Refining a nanobody against a bacterial lipocalin

The target is a lipocalin family protein from Flavobacteriaceae: MKQLTRIFLALSIGIFFSCTSDDDSTSPSLSNAELIIGSWTWTAQSENGVTEDLSNCNLLETYVYNGTQAEQTDYYGDACDQSYSSTENYSIDGNILTFSDVDDETDFYSEEIIELNATTLKLKYVETYQSETFTYIDTYTKIN

The starting nanobody, numbered sequentially along its chain, is: EVQLVESGGGLVQAGGSLRLSCVASGISIKYHPTAWYRQPPGNERDWVATIHSKSTAYADSVKGRFTVSRDNAKNTLYLQMNSLEPEDTATYYCWDKRGMIWGQGTLVTVSS

The two are predicted to dock like this:
Amino acid sequence: MKQLTRIFLALSIGIFFSCTSDDDSTSPSLSNAELIIGSWTWTAQSENGVTEDLSNCNLLETYVYNGTQAEQTDYYGDACDQSYSSTENYSIDGNILTFSDVDDETDFYSEEIIELNATTLKLKYVETYQSETFTYIDTYTKIN
Amino acid sequence: EVQLVESGGGLVQAGGSLRLSCVASGISIKYHPTAWYRQPPGNERDWVATIHSKSTAYADSVKGRFTVSRDNAKNTLYLQMNSLEPEDTATYYCWDKRGMIWGQGTLVTVSS
């Protein structure tokens, strides 16, 4: 925590120390914790690099981060007219997003933030089963 | 490979009960929405119930009769079906949102 204070102007700044080809210009952008706040829709998924088609109901889903809790609303039925919402606590440490059960903090899982800016969130989740690795990348788009 | 395997289907008389199981391998079902769907003969697949974390949701046609639950240690999803009616006759599938994957189905037949 305290290490960051000393260099902030330069770190604005975290990659600023190359000299001869000097650039410069990097100021700290908003943190992942700040950027994730808001509402998102699920817009793409891949498994091991192969894109999966999302259903019409999937495209209606919303994912809302408020600073401490994430709320997900899913849709079901032929007309996607039956909805269900669930809430988890979340925290971010660097590029690791951790979700935990609201009643039991020992019940948690993590995903890697591989892209996050004002419009796009990409989360990576890796599962290993019987020595096979399954990599899932989910892409979300910010709701204006 | 990611697989979901349903079991527990069979023939039951109206008013009876069955418990379906769906065992997942290659993916943990604990952290993502998992659901039961059913496909009545000659019809499209209909949503039945979803569990995500500790929260559950049900189609109106099964509320109060069916209960979805999960055993995380066994990576297994369950559907307890009580007060079965002939209209509950269908092939029942589990579905996992993370893997975007269906099981093979288990047939439930409710006779009058």

Every structure and outcome here is a computational prediction, not a measurement.

Problem: Should we worry that swapping the binder's glycine 26 to alanine and serine 53 to phenylalanine might wreck binding?

Solution: No, predicted binding improves, and this design becomes the reference. In CDR1, Gly26 only grazes the target, whereas Ala26 rests against its Tyr129 and Phe134. In CDR2, Phe53 trades serine's hydrogen bond to the target's Asp101 for broad packing across its Glu88, Ser100, Asp101, Asp107 and Tyr109. Burying more surface probably helps, though either swap could be responsible.

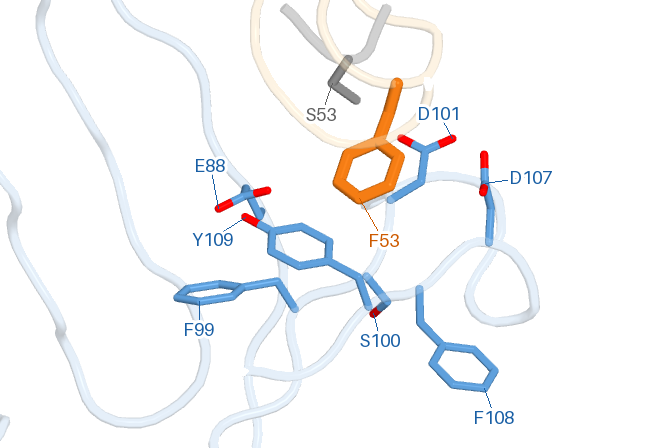
Serine 53 to phenylalanine, with the old side chain gray, the new one orange, and target residues including Glu88, Asp101 and Tyr109 blue. These views use one predicted model apiece and draw its polar contacts as dashes; the description keeps to bonds found in a majority of the models.

Problem: Does swapping tyrosine 31 to lysine and alanine 57 to tryptophan enhance binding?

Solution: No, predicted binding falls, so the reference stands. Tyr31 in CDR1 lies against the target's Phe108 and Tyr109, and Ala57 in CDR2 against its Tyr84. The variant cannot be placed reliably, so a lost ring or excess bulk at 57 are only guesses.

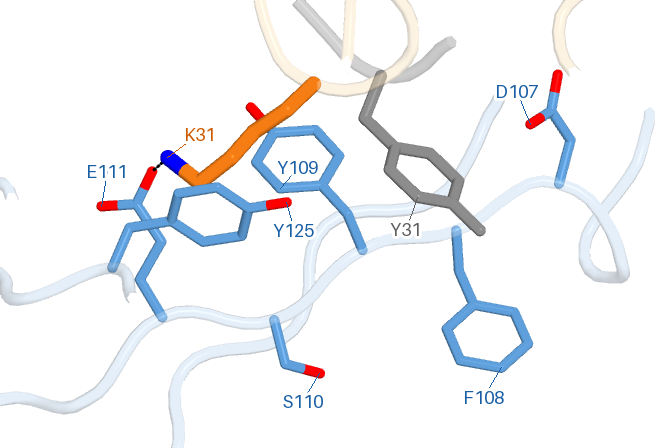
Tyrosine 31 to lysine, near the target's Phe108 and Tyr109.

Problem: What is the verdict on alanine 26 to serine with histidine 32 to phenylalanine?

Solution: Neutral: modelled binding is about the same, and neither swap is kept. Ser26 gives up the target's Tyr129 but keeps its Phe134 and hydrogen-bonds to its Glu132. In CDR1, Phe32 meets the target's Tyr109 and Tyr125 just as histidine does. These look like even trades.

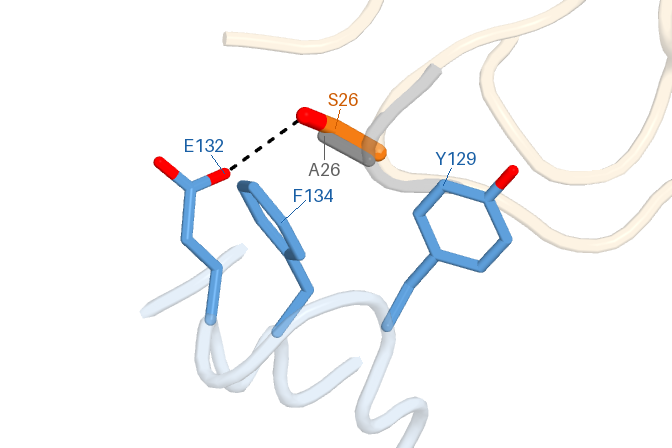
Alanine 26 to serine, beside the target's Tyr129, Glu132 and Phe134.

Problem: Is tyrosine 31 to glycine with lysine 54 to leucine an improvement?

Solution: No, it is a predicted regression, and we keep the reference. Without a ring, Gly31 leaves the target's Phe108 and only brushes its Tyr109. In CDR2, Leu54 contacts the target's Asp101 but cannot replace lysine's salt bridge to its Asp104. Either loss could matter, even though the binder's Lys30 picks up contact with the target's Phe108.

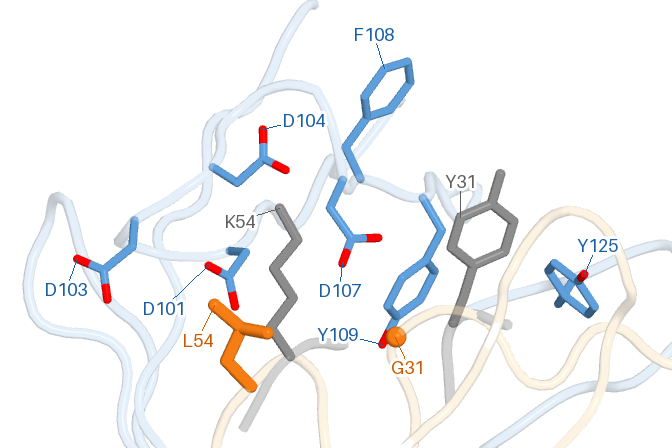
Tyrosine 31 to glycine and lysine 54 to leucine, with the target's Asp101, Asp104, Phe108 and Tyr109.

Problem: Should we fear for binding if we swap alanine 57 to proline?

Solution: No, the prediction hardly moves, and the reference stays. Proline leans on the target's Tyr84 as alanine does, so this spot seems to tolerate a compact ring. New hydrogen bonds from the binder's Thr50 and Lys54 bring no clear benefit.

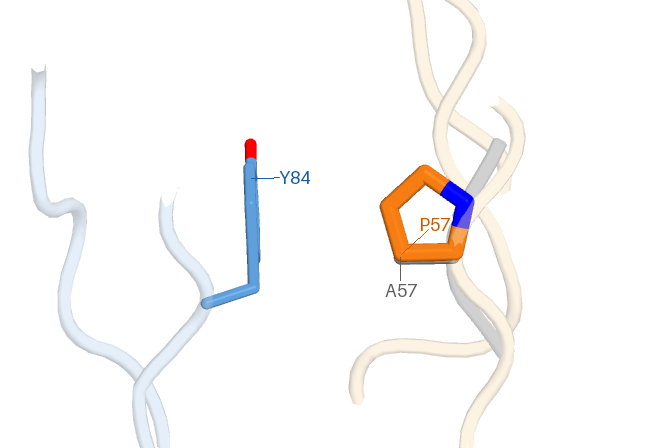
Alanine 57 to proline, beside the target's Tyr84.

Problem: Do histidine 32 to tryptophan and methionine 100 to isoleucine strengthen binding?

Solution: No, computed binding weakens, and both are dropped. His32 sits against the target's Tyr109 and Tyr125, while Met100 in CDR3 lies along its Trp42, Gln45 and Leu54. No trustworthy arrangement emerges for the variant. Tryptophan may be too large, or isoleucine, which branches next to the backbone, may be the wrong shape.

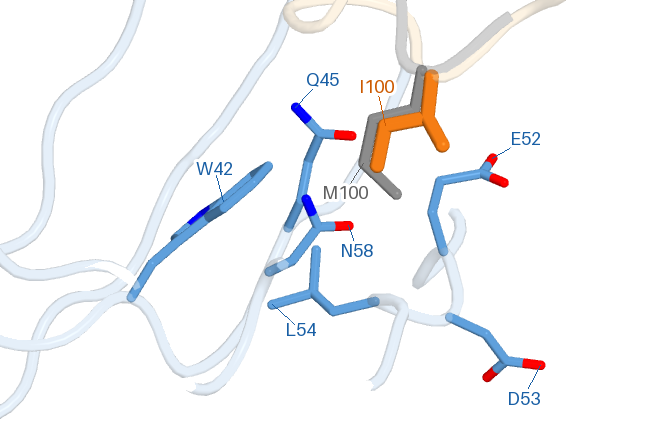
Methionine 100 to isoleucine, near the target's Trp42, Gln45 and Leu54.

Problem: How should we judge tyrosine 31 to phenylalanine with methionine 100 to leucine?

Solution: Favourably: binding is expected to improve, and this is the new reference. Phe31 still meets the target's Phe108 and Tyr109, and Leu100 its Trp42, Gln45 and Leu54. Unchanged partners leave the gain unexplained, although leucine, being less flexible than methionine, may settle onto this largely hydrophobic patch more cheaply.

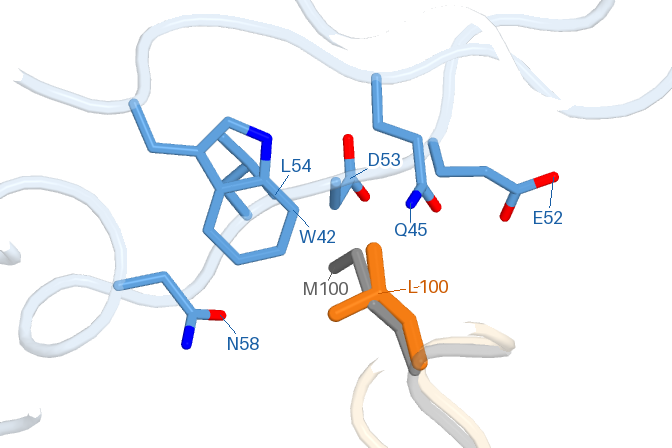
Methionine 100 to leucine, with the target's Trp42, Gln45 and Leu54.

Problem: Do phenylalanine 31 to tyrosine, lysine 97 to histidine and arginine 98 to serine add up to an improvement?

Solution: No, they give a large predicted regression, and the reference holds. In CDR3, Lys97 forms salt bridges with the target's Glu61 and Asp74; His97 keeps hydrogen bonds to its Glu61 and Tyr63 but neither bridge. Arg98 pairs with the target's Glu111 and Asp138 and lies against its Tyr125 and Tyr136; Ser98 retains only a backbone hydrogen bond to its Gln45. Tyr31 keeps its packing and adds a hydrogen bond, so the likely cause is stripping positive charge from an acidic site.

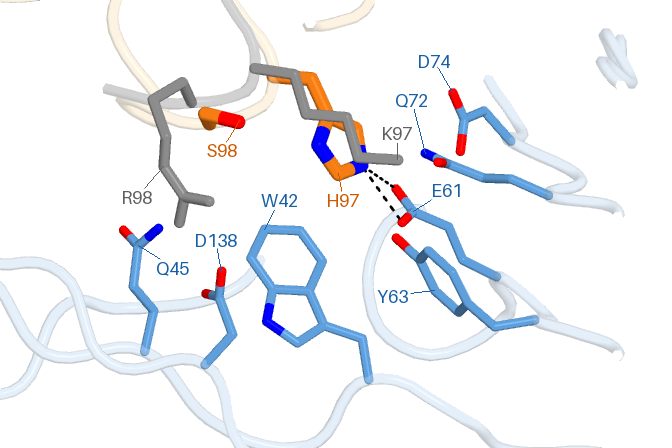
Lysine 97 to histidine and arginine 98 to serine, among the target's Glu61, Asp74 and Asp138.

Problem: Is there reason to worry about histidine 52 to glutamine with leucine 100 to aspartate?

Solution: Yes, binding is predicted to worsen sharply, so neither is kept. His52 in CDR2 hydrogen-bonds to the target's Ser86 and Glu88, while Gln52 scarcely reaches the surface. Asp100 holds none of leucine's contacts, plausibly because a carboxylate suits neither a greasy patch nor an acidic target. The whole binder shifts, and its Val2 and Ala26 leave the target's Phe134.

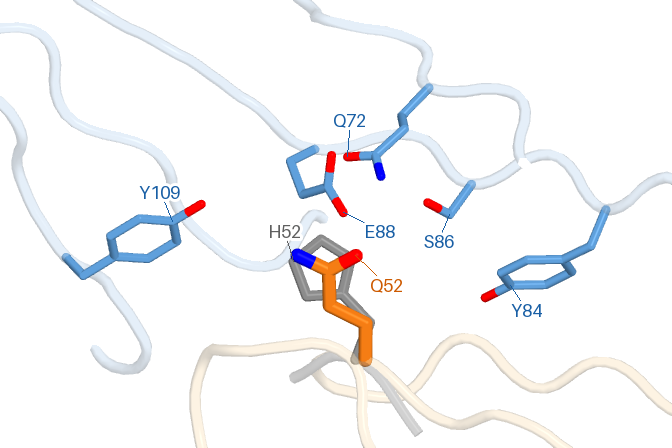
Histidine 52 to glutamine, near the target's Gln72, Ser86 and Glu88.

Problem: Does phenylalanine 31 to tyrosine with leucine 100 to valine enhance binding?

Solution: No, modelled binding drops steeply, and the reference remains. The variant finds no dependable placement, so we have no new contacts to read. Earlier references tolerate Tyr31, which casts suspicion on Val100: short and branched near the backbone, it may fail to cover the target's Trp42 and Leu54.

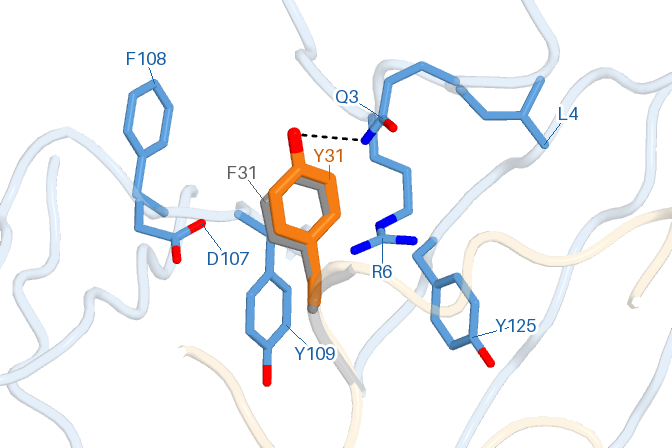
Phenylalanine 31 to tyrosine, near the target's Phe108 and Tyr109.

Problem: What is the verdict on alanine 26 to glycine, phenylalanine 31 to histidine and histidine 52 to phenylalanine?

Solution: Favourable: predicted binding improves, and all three enter the reference. Gly26 loosens its hold on the target's Tyr129 and Phe134, and His31 keeps the target's Tyr109 but not its Phe108. Phe52 exchanges histidine's hydrogen bonds for packing on the target's Glu88 and Tyr109, while the binder's Ser55 gains contact with the target's Tyr84. A better-seated CDR2 may outweigh the losses, but this step isolates no single swap.

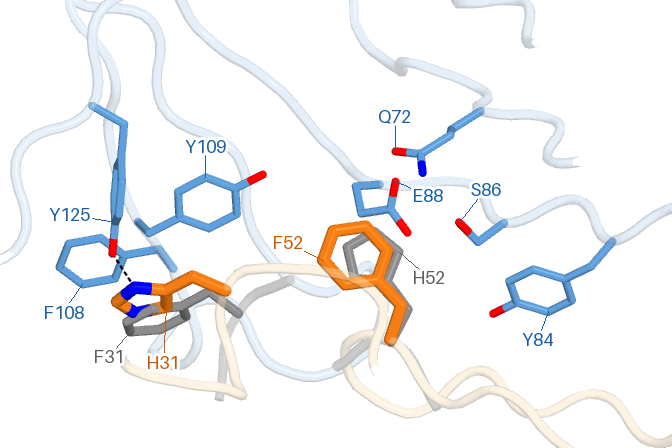
Histidine 52 to phenylalanine and phenylalanine 31 to histidine, with the target's Glu88, Phe108 and Tyr109.

Problem: Does threonine 50 to proline with arginine 98 to tyrosine represent an improvement?

Solution: No, the computed regression is large, and we discard both. Pro50 in CDR2 still touches the target's Tyr84 but lacks threonine's hydrogen bond to its Tyr76. Tyr98 keeps the target's Gln45 and Tyr136 but cannot form salt bridges with its Glu111 and Asp138, and the binder's Lys97 loses the target's Asp74. A ring appears to be a poor substitute for charge, though proline may share the blame.

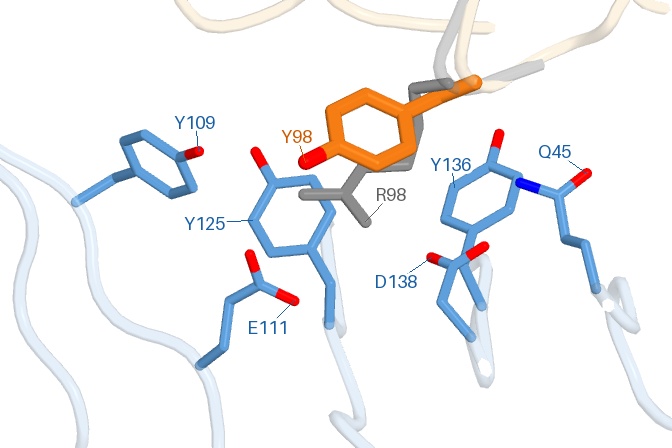
Arginine 98 to tyrosine, with the target's Glu111, Tyr136 and Asp138.

Problem: Should we worry that lysine 97 to tyrosine and arginine 98 to asparagine might spoil binding?

Solution: Yes, binding is expected to be far weaker, and the reference is unchanged. The model cannot settle on a complex. Both replacements are neutral, so the target's Glu61, Asp74, Glu111 and Asp138 presumably lose their charged partners.

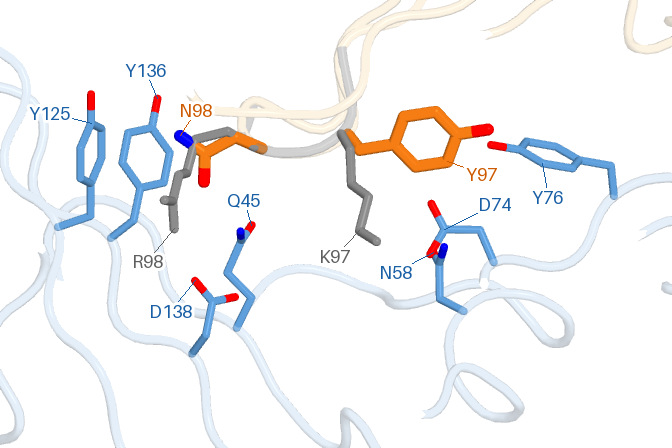
Lysine 97 to tyrosine and arginine 98 to asparagine, laid onto the reference's pose near the target's Asp74, Tyr136 and Asp138.

Problem: Does histidine 32 to serine enhance binding?

Solution: Yes, predicted binding strengthens, giving a new reference. By now His32 makes no lasting contact with the target, and neither does Ser32. Elsewhere, the binder's Leu100 regains the target's Trp42, lost with the last accepted swaps, while the binder's Arg98 loses its bridge to the target's Asp138. The gain belongs to this swap, but the contacts do not explain it.

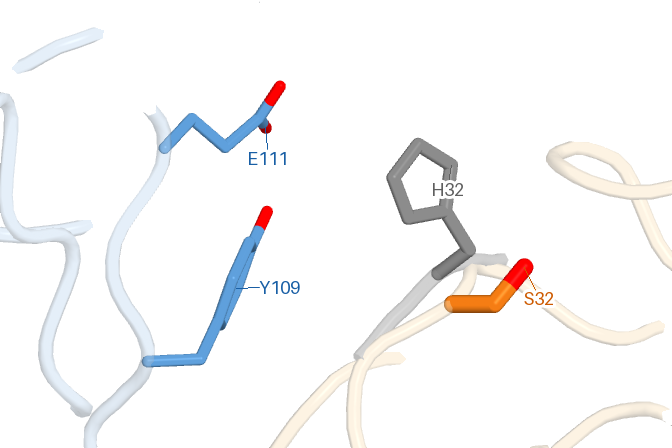
Histidine 32 to serine, near the target's Tyr109 and Glu111.

Problem: How does serine 55 to threonine fare?

Solution: It is neutral in the prediction, so serine stays. With an extra methyl group, this CDR2 residue goes from skimming the target's Tyr84 and Ser86 to resting on them. More contact need not mean a better design.

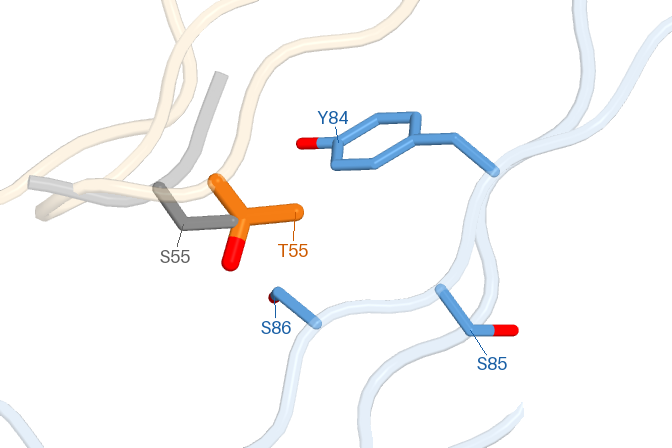
Serine 55 to threonine, beside the target's Tyr84 and Ser86.

Problem: Is glycine 26 to serine with alanine 57 to glycine an improvement?

Solution: Yes, a predicted improvement, and both are kept. Where glycine only skims the surface, Ser26 makes a backbone hydrogen bond to the target's Gln130 and touches its Glu132. The binder's Ile27 moves from the target's Tyr136 to its Phe134, and the binder's Ser28 meets the target's Tyr129. Gly57 largely lets go of the target's Tyr84. A reseated CDR1 may explain the gain, but Ser26 brings none in its earlier pairing, so the credit is uncertain.

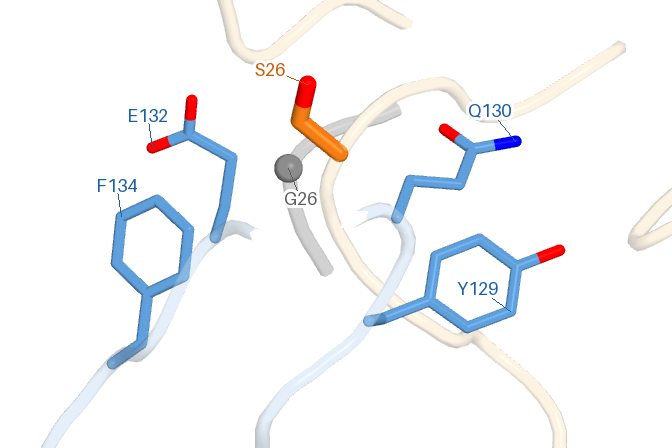
Glycine 26 to serine, with the target's Tyr129, Gln130, Glu132 and Phe134.

This last reference is the best design overall, with a confidently modelled interface and predicted binding far better than the start: EVQLVESGGGLVQAGGSLRLSCVASSISIKHSPTAWYRQPPGNERDWVATIFFKSTGYADSVKGRFTVSRDNAKNTLYLQMNSLEPEDTATYYCWDKRGLIWGQGTLVTVSS

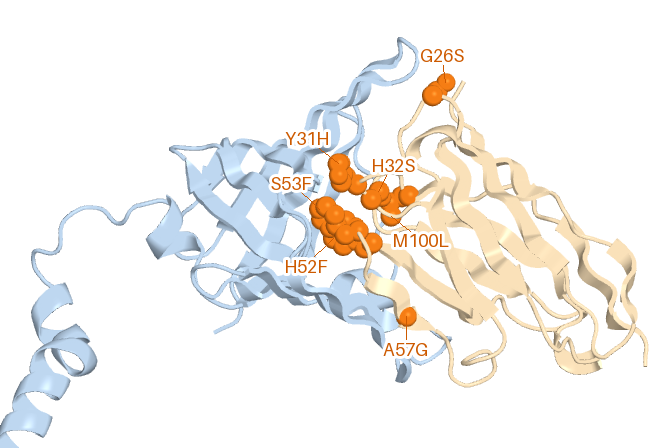
The final complex, with the target pale blue, the binder pale orange and the side chains that differ from the start as orange spheres.

What does this target want? Above all, the predictions favour long, positive side chains in CDR3: Lys97 facing the target's Glu61 and Asp74, and Arg98 facing its Glu111. Every step that replaces Arg98 fares far worse, though always alongside other swaps. At binder position 100 they favour leucine against the target's Gln45 and Leu54.

In CDR2, they favour phenylalanines at 52 and 53 over the target's Glu88 and Tyr109, Lys54 beside its Asp101 and Asp104, and Thr50 hydrogen-bonded to its Tyr76. In CDR1, they favour a ring at 31 against the target's Tyr109, with small residues at 26 and serine at 32.

On the evidence of combined swaps, the predictions discourage neutralising binder positions 97 and 98, removing the ring at 31, putting tryptophan at 32 or 57, and placing aspartate, valine or isoleucine at 100.